The starting design was a nanobody (VHH) that sat with its CDR loops and part of its framework against a largely helical patch of a Brachybacterium nucleotidyltransferase family protein.

Target sequence: MDAEVVTHQPTVTLQDVRAAAPRIRSVVKKHRGTGRVLVFGSVARGTTSRASDVDLLVEFESAASYFDLIAAQLELSDELGVPVDVMSLGARGRAADHARAQAVALT

Starting nanobody: QVQLQESGGGLVQPGGSLRLSCAASGSVSGIELTGWYRQPPGKQREWVATIFSSGNTEYADSVKGRFAISRDNAKNTVYLQMNDLKPEDTAVYYCNAVKDWGVSWGQGTQVTVSS

This is the structural model for those sequences.
């Protein structure tokens, strides 16, 4: 029964992420984010394929800690029903520079 | 990029002990903290313990006095010693690491505490 074993993981589009923007901002602000959020990675490229995860750049307040980063990531994953990777908008390094260059605004 | 692999989960009776391992590989220099989280059946993932690069540790109230987090820098491995295990400790245990304001997660190891 090979066809009956097919498993579908949840996926989202950029439109889905943008529709959730108020919830995303609420979670981000709860965890000492400023409310500024950008979307990057495969979901941001506007591909016809659905993305199985979401990559977000989040601006955090200066008082934020690594616990705020982790908590935001976990709660956003629960809210969106797919894995969410969160990177600080102020992060340094080649990967962060690349993400910022390709990111689009949440709204 | 940091890759993490948990191991050491299993089935244990109440009151028993397990030691979980979180082996880090890849670009491991500059990890600011490593921690353990757990996801009980039907519940959200919750924090358990953290060890900072300084060596300081912090624990969730529910595990204080029973669990101990430690690090072996030579092996790039963080341990969670779990003693006096209870049925409510049953969960998938995940480790994470923070580097450069980014988070890496392992895939998890199952701990089941059942008589």
């Amino acid at each position: 029964m090979d066809a009956e074993v097919v498993t579908h993981q949840p996926t989202v589009t950029l439109q889905d992420v943008r529709a959730a923007a108020p919830r995303i901002r609420s979670v981000v602000k709860k965890h000492r984010g400023t409310g500024r959020v950008l979307v990057f990675g495969s979901v941001a490229r506007g591909t016809t394929s659905r993305a199985s995860d979401v990559d977000l750049l989040v601006e955090f307040e200066s008082a934020a800690s690594y616990f705020d980063l982790i908590a935001a990531q976990l709660e956003l994953s629960d809210e969106l029903g797919v894995p969410v990777d969160v990177m600080s908008l102020g992060a340094r390094g080649r990967a962060a520079d690349h993400a910022r260059a390709q990111a689009v605004a949440l709204t | 990029q940091v890759q993490l692999q948990e191991s050491g989960g299993g089935l244990v009776q109440p009151g028993g002990s397990l030691r979980l391992s979180c082996a880090a590989s890849g670009s491991v220099s500059g990890i600011e903290l490593t921690g353990w989280y757990r996801q009980p059946p039907g519940k959200q993932r919750e924090w358990v313990a953290t060890i900072f690069s300084s060596g300081n540790t912090e624990y969730a109230d529910s595990v204080k006095g029973r669990f101990a987090i430690s690090r072996d820098n030579a092996k790039n491995t963080v341990y969670l010693q779990m003693n006096d295990l209870k049925p409510e400790d049953t969960a998938v245990y995940y480790c994470n690491a923070v580097k450069d304001w980014g988070v890496s997660w392992g895939q998890g190891t199952q701990v089941t505490v059942s008589s």

Numbering is sequential along each chain, with no antibody scheme, and residues are the nanobody's unless marked as the target's. Glu32 and Leu33 lay against target Tyr66, while Trp47, Thr50 and Phe52 surrounded target Phe67. CDR3 residues Val98, Trp101 and Val103 covered a stretch that included target Tyr66, Leu69 and Ile70, and framework residues Tyr37, Arg45 and Trp105 met target Leu74. All structures and binding effects here were computed, not measured, and may be mistaken.

In round 1, I'd have called p.Gly102Leu a predicted winner for binding the target. This CDR3 glycine had only grazed target Leu69 and Val86, whereas leucine rested on Met87 in a target strand, plausibly burying more nonpolar surface. Framework Gln44 also gained a hydrogen bond to target Asp78. The variant became the parent sequence, the base for further swaps.

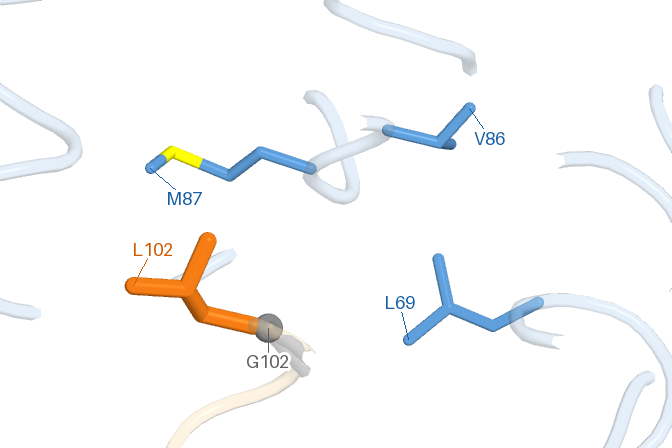
p.Gly102Leu near target Leu69, Val86 and Met87, with the old side chain gray, the new orange and target residues blue. Throughout, dashed lines are the polar contacts of just the one model drawn; only those that persist from model to model count as bonds in the text.

In round 2's p.Glu32Ala variant, predicted recognition of the target was intact. Alanine in CDR1 still touched target Tyr66 but could not hydrogen-bond to it, and Trp47 lost contact with target Phe67. Neither loss seemed costly, but without a gain the swap was not kept.

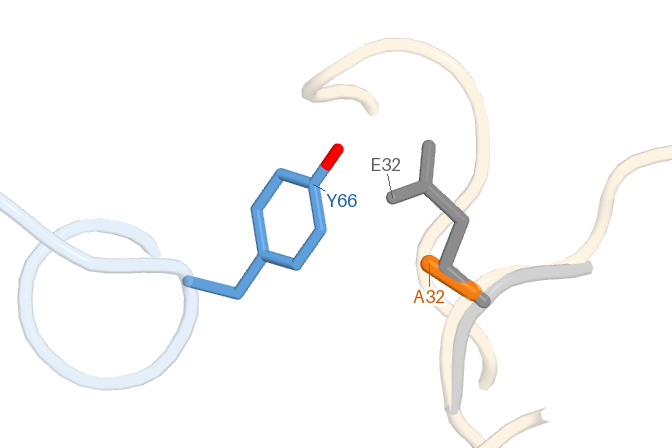
p.Glu32Ala beside target Tyr66.

For round 3, our model suggested that p.Trp101Ala severely hindered recognition. The broad indole had spanned target Ser65, Tyr66, Leu69 and Ser88, a surface no methyl group could cover. Val98 also came off target Ile70 and Val103 off target Leu69, so the tryptophan probably helped seat the rest of CDR3.

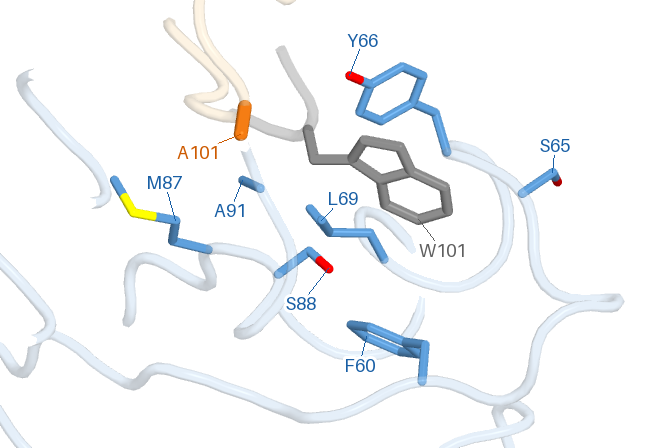
p.Trp101Ala among target residues including Ser65, Tyr66, Leu69 and Ser88.

In round 4, I'd have called p.Thr50Ile a heavy loser for predicted binding. Both side chains met target Phe67 from CDR2, so the contacts did not explain the drop. The extra bulk or the missing hydroxyl may have mattered.

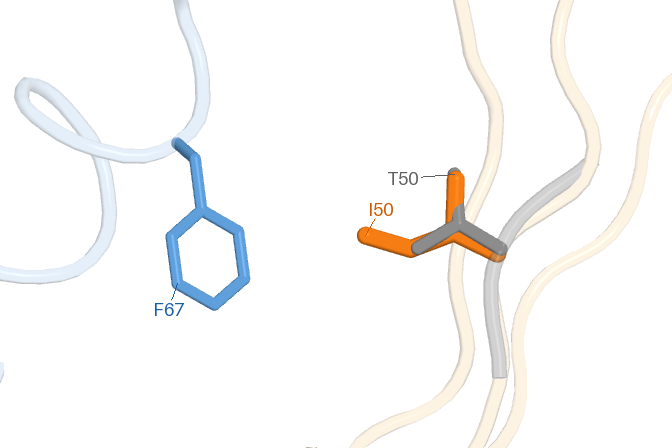
p.Thr50Ile beside target Phe67.

In round 5's p.Leu33Asn/p.Phe52Gly variant, modelled recognition was poorer. Polar Asn33 in CDR1 only brushed target Tyr66, where leucine had packed, and Gly52 in CDR2 gave up the ring contact with target Phe67. Less cover for these two aromatics was a likely cause, though neither swap could be blamed alone.

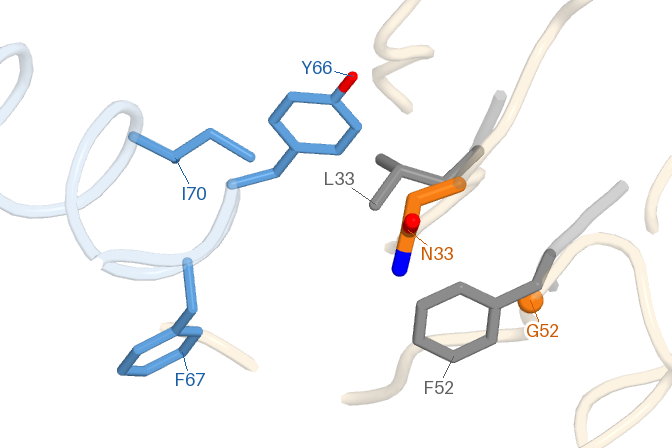
p.Leu33Asn/p.Phe52Gly near target Tyr66, Phe67 and Ile70.

For round 6, our model suggested that p.Val98Leu greatly hindered recognition. Valine had bridged target Tyr66 and Ile70, one helical turn apart, but leucine kept only the tyrosine. Both are hydrophobic, which pointed to valine's short, beta-branched shape as the feature that fitted.

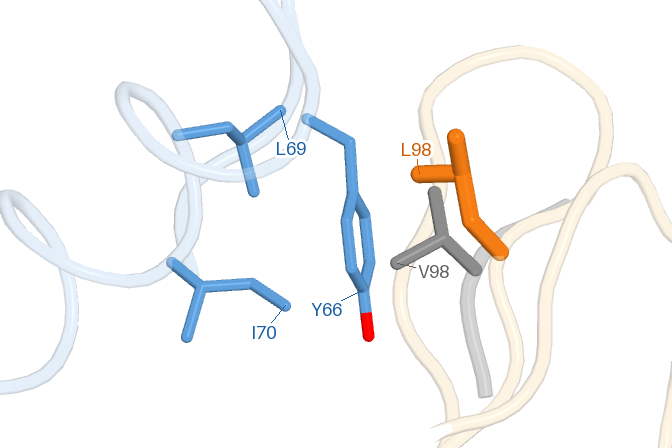
p.Val98Leu near target Tyr66, Leu69 and Ile70.

In round 7, I'd have called p.Val98Leu/p.Leu102Met a predicted loser by a wide margin. Methionine preserved leucine's contact with target Met87, while position 98 again lost target Ile70. Given the previous round, Leu98 was probably enough to account for the result.

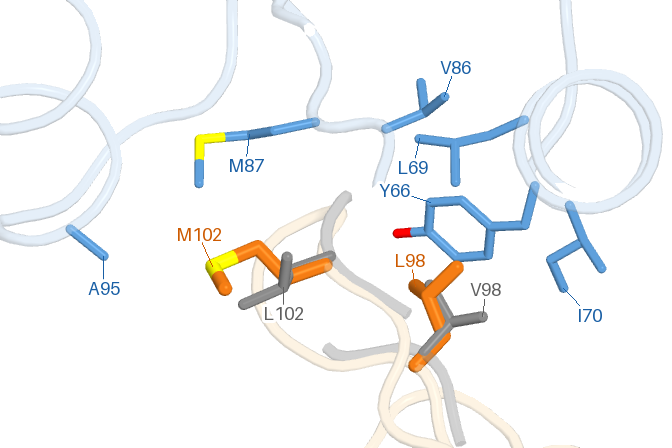
p.Val98Leu/p.Leu102Met among target residues including Tyr66, Ile70 and Met87.

In round 8's p.Thr57Ile/p.Val103Ile variant, predicted recognition was better. Ile103, one carbon larger than valine, kept target Leu69 and Ile70 and added target Gln73, while Trp101 picked up target Phe60. Position 57 in CDR2 made no lasting contact before or after. That made Ile103 the likelier contributor, but the swaps were not separated, and both entered the parent sequence.

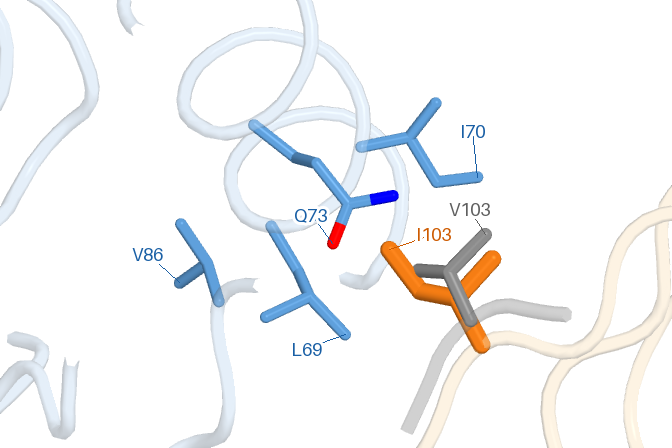
p.Val103Ile near target Leu69, Ile70, Gln73 and Val86.

For round 9, our model suggested that p.Val98Leu, repeated on the new parent sequence, sharply hindered recognition. Leucine once more held target Tyr66 without target Ile70, and Trp101 lost target Phe60. The updated loop seemed no more able to accommodate it.

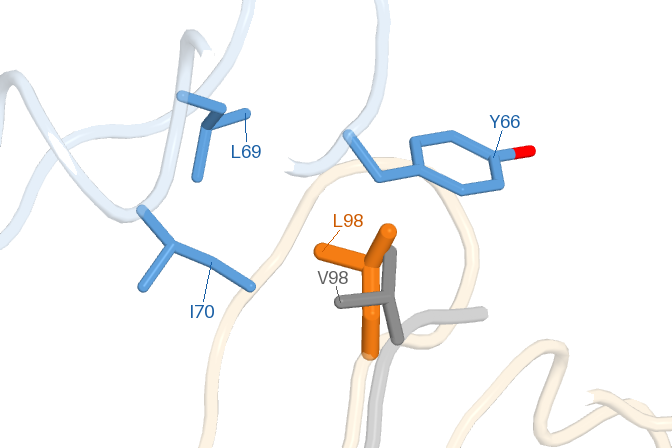
p.Val98Leu with target Tyr66, Leu69 and Ile70.

In round 10, I'd have called p.Glu32Arg/p.Asp100Ala a loser for computed binding. Arg32 stayed against target Tyr66 without the hydrogen bond, Ala100 in CDR3 lost a faint contact with that ring, and Trp101 left target Phe60. Removing two negative charges and adding a positive one may have suited a site bordered by target Arg92 poorly.

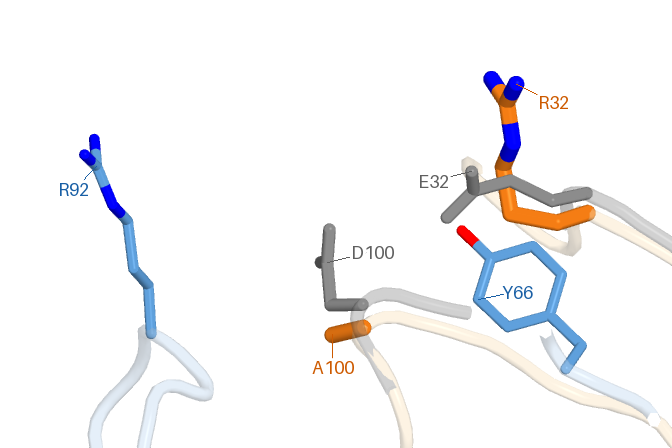
p.Glu32Arg/p.Asp100Ala near target Tyr66 and Arg92.

In round 11's p.Leu33Asn/p.Phe52Arg variant, predicted recognition was essentially intact. This time Asn33 maintained the packing against target Tyr66, while Arg52 only skimmed target Phe67. A new backbone hydrogen bond from Trp101 to target Tyr66 may have offset the missing ring. Leu33 and Phe52 thus appeared replaceable, but the parent sequence stayed as it was.

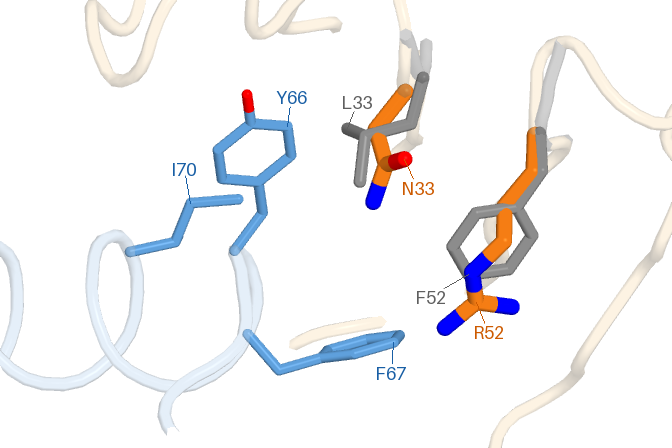
p.Leu33Asn/p.Phe52Arg near target Tyr66, Phe67 and Ile70.

For round 12, our model suggested that p.Leu33Phe/p.Asn96Arg severely hindered recognition. Leu33 had rested on target Tyr66, and Asn96 in CDR3 had just reached target Ile70. The variant could not be placed reliably, so its contacts were unknown. A long, charged arginine beside a nonpolar patch was one possible cause.

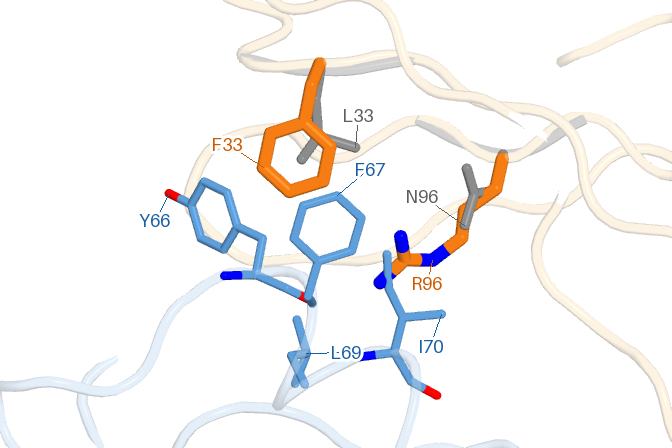
p.Leu33Phe/p.Asn96Arg laid onto the earlier design's pose, near target Tyr66, Phe67, Leu69 and Ile70.

In round 13, I'd have called p.Val98Trp/p.Leu102Asn a major loser for predicted binding. Trp98 kept target Tyr66 and lost target Ile70, as leucine had. Position 102, by now only lightly engaged, remained so as asparagine. Glu32 parted from target Tyr66 and Thr50 from target Phe67, as might happen if a bulky ring pushed the surfaces apart, although the two swaps' effects could not be separated.

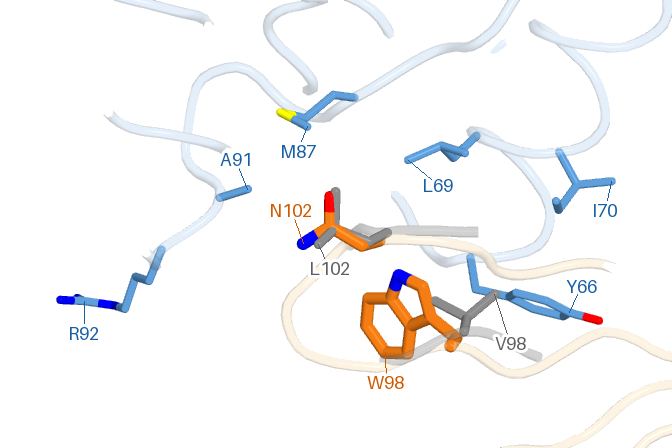
p.Val98Trp/p.Leu102Asn among target residues including Tyr66, Ile70, Met87 and Arg92.

In round 14's p.Glu32Ile/p.Glu58Leu variant, modelled recognition was far poorer. Glu32 had hydrogen-bonded to target Tyr66, and Glu58 in CDR2 had lain against target Phe67. No dependable arrangement emerged for the variant, leaving the cause open. The earlier tolerance of Ala32 argued against that hydrogen bond as the sole explanation.

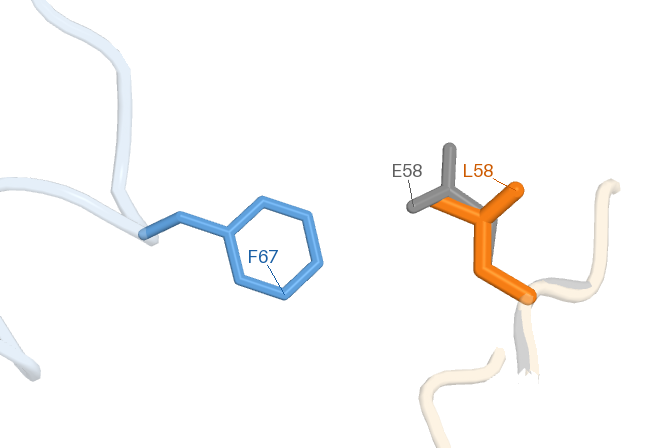
p.Glu58Leu laid onto the earlier design's pose, beside target Phe67.

For round 15, our model suggested that p.Ile103Tyr hindered recognition. Tyrosine retained target Leu69, Ile70 and Gln73, reached target Val86 and hydrogen-bonded to its backbone. Further hydrogen bonds joined the Trp101 backbone to target Tyr66 and Trp105 to target Gln73. These gains did not explain the decline; fitting the ring or stripping water from its hydroxyl may have cost more than they returned.

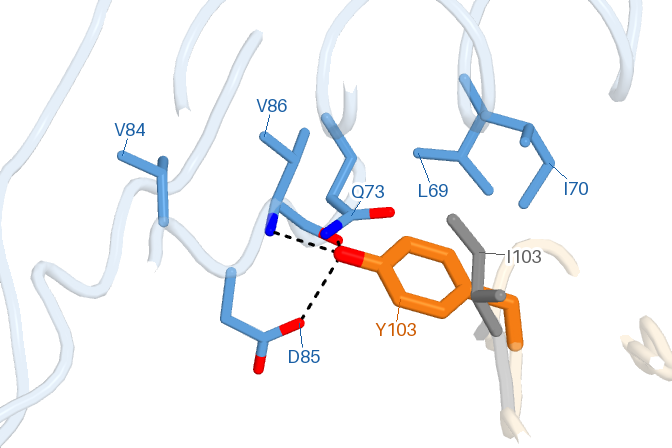
p.Ile103Tyr among target residues including Leu69, Ile70, Gln73 and Val86.

In round 16, I'd have called p.Leu33Trp a winner for predicted binding. Leucine had met only target Tyr66, whereas the indole also covered target Phe67 and Ile70, probably shielding that hydrophobic cluster more fully. Trp101 gained its backbone hydrogen bond to target Tyr66, though Thr50 lost target Phe67. The swap joined the parent sequence.

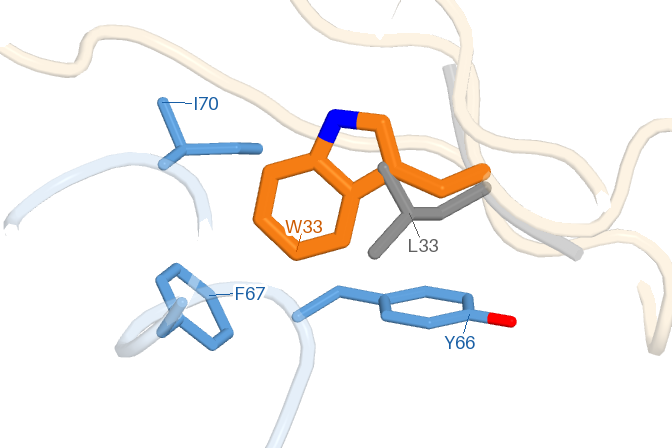
p.Leu33Trp near target Tyr66, Phe67 and Ile70.

In round 17's p.Asp100Glu variant, computed recognition was about unchanged. Either acid made only glancing contact with target Tyr66, Ala91 and Arg92, so extra length with the same charge apparently offered little. The parent sequence kept aspartate.

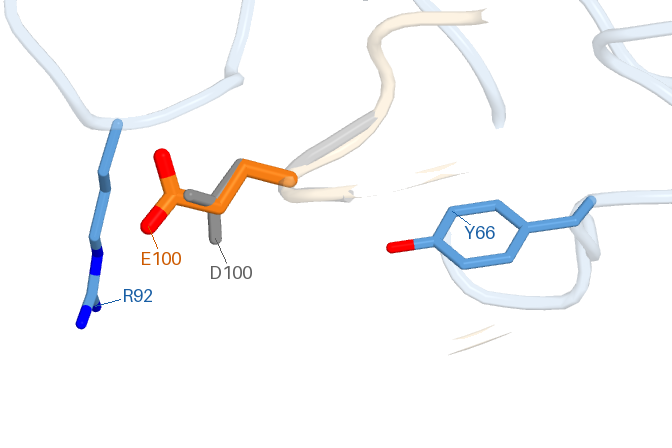
p.Asp100Glu near target Tyr66 and Arg92.

For round 18, our model suggested that p.Ile103Thr hindered recognition. Threonine is beta-branched like isoleucine but smaller and polar, and it scarcely reached target Leu69, Ile70 and Gln73. Glu58 also lost target Phe67. Looser packing against the helix was the probable cause, and isoleucine stayed.

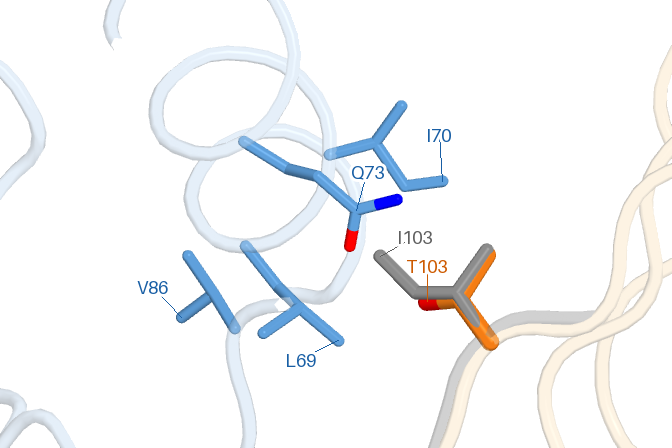
p.Ile103Thr near target Leu69, Ile70, Gln73 and Val86.

The best design overall was p.Leu33Trp/p.Thr57Ile/p.Gly102Leu/p.Val103Ile, predicted to bind far better than the start through a confidently modelled interface.

Final nanobody: QVQLQESGGGLVQPGGSLRLSCAASGSVSGIEWTGWYRQPPGKQREWVATIFSSGNIEYADSVKGRFAISRDNAKNTVYLQMNDLKPEDTAVYYCNAVKDWLISWGQGTQVTVSS

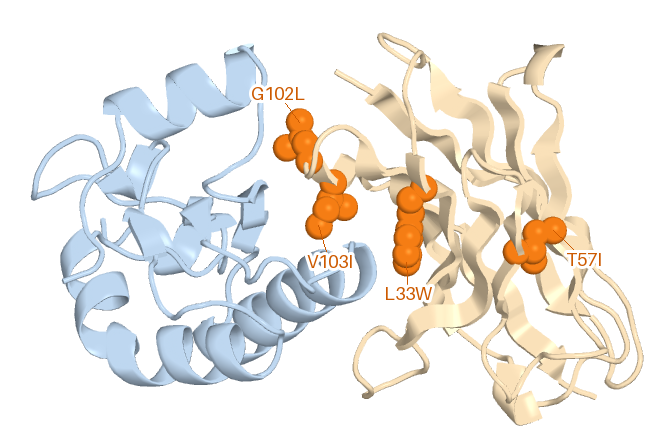
The whole final complex, with the target pale blue, the nanobody pale orange and side chains that differ from the start as orange spheres.

The predictions favored closely fitted hydrophobic cover for the target helix bearing Tyr66, Phe67, Leu69 and Ile70. That meant broad tryptophans at 33 and 101, compact valine at 98 and medium-sized isoleucine at 103, with leucine preferred to glycine at 102. Around this core, Trp47, Phe52 and Glu58 met target Phe67, and Tyr37, Arg45 and Trp105 met target Leu74, while Glu32 and Gln44 supplied hydrogen bonds. The predictions argued against enlarging Val98, shrinking Trp101, and placing isoleucine at 50 or tyrosine or threonine at 103. They also disfavored both paired swaps that removed two acidic residues, and the pair that put arginine at 96. On this surface, a side chain's fit appeared to matter more than added hydrophobicity or extra hydrogen bonds alone.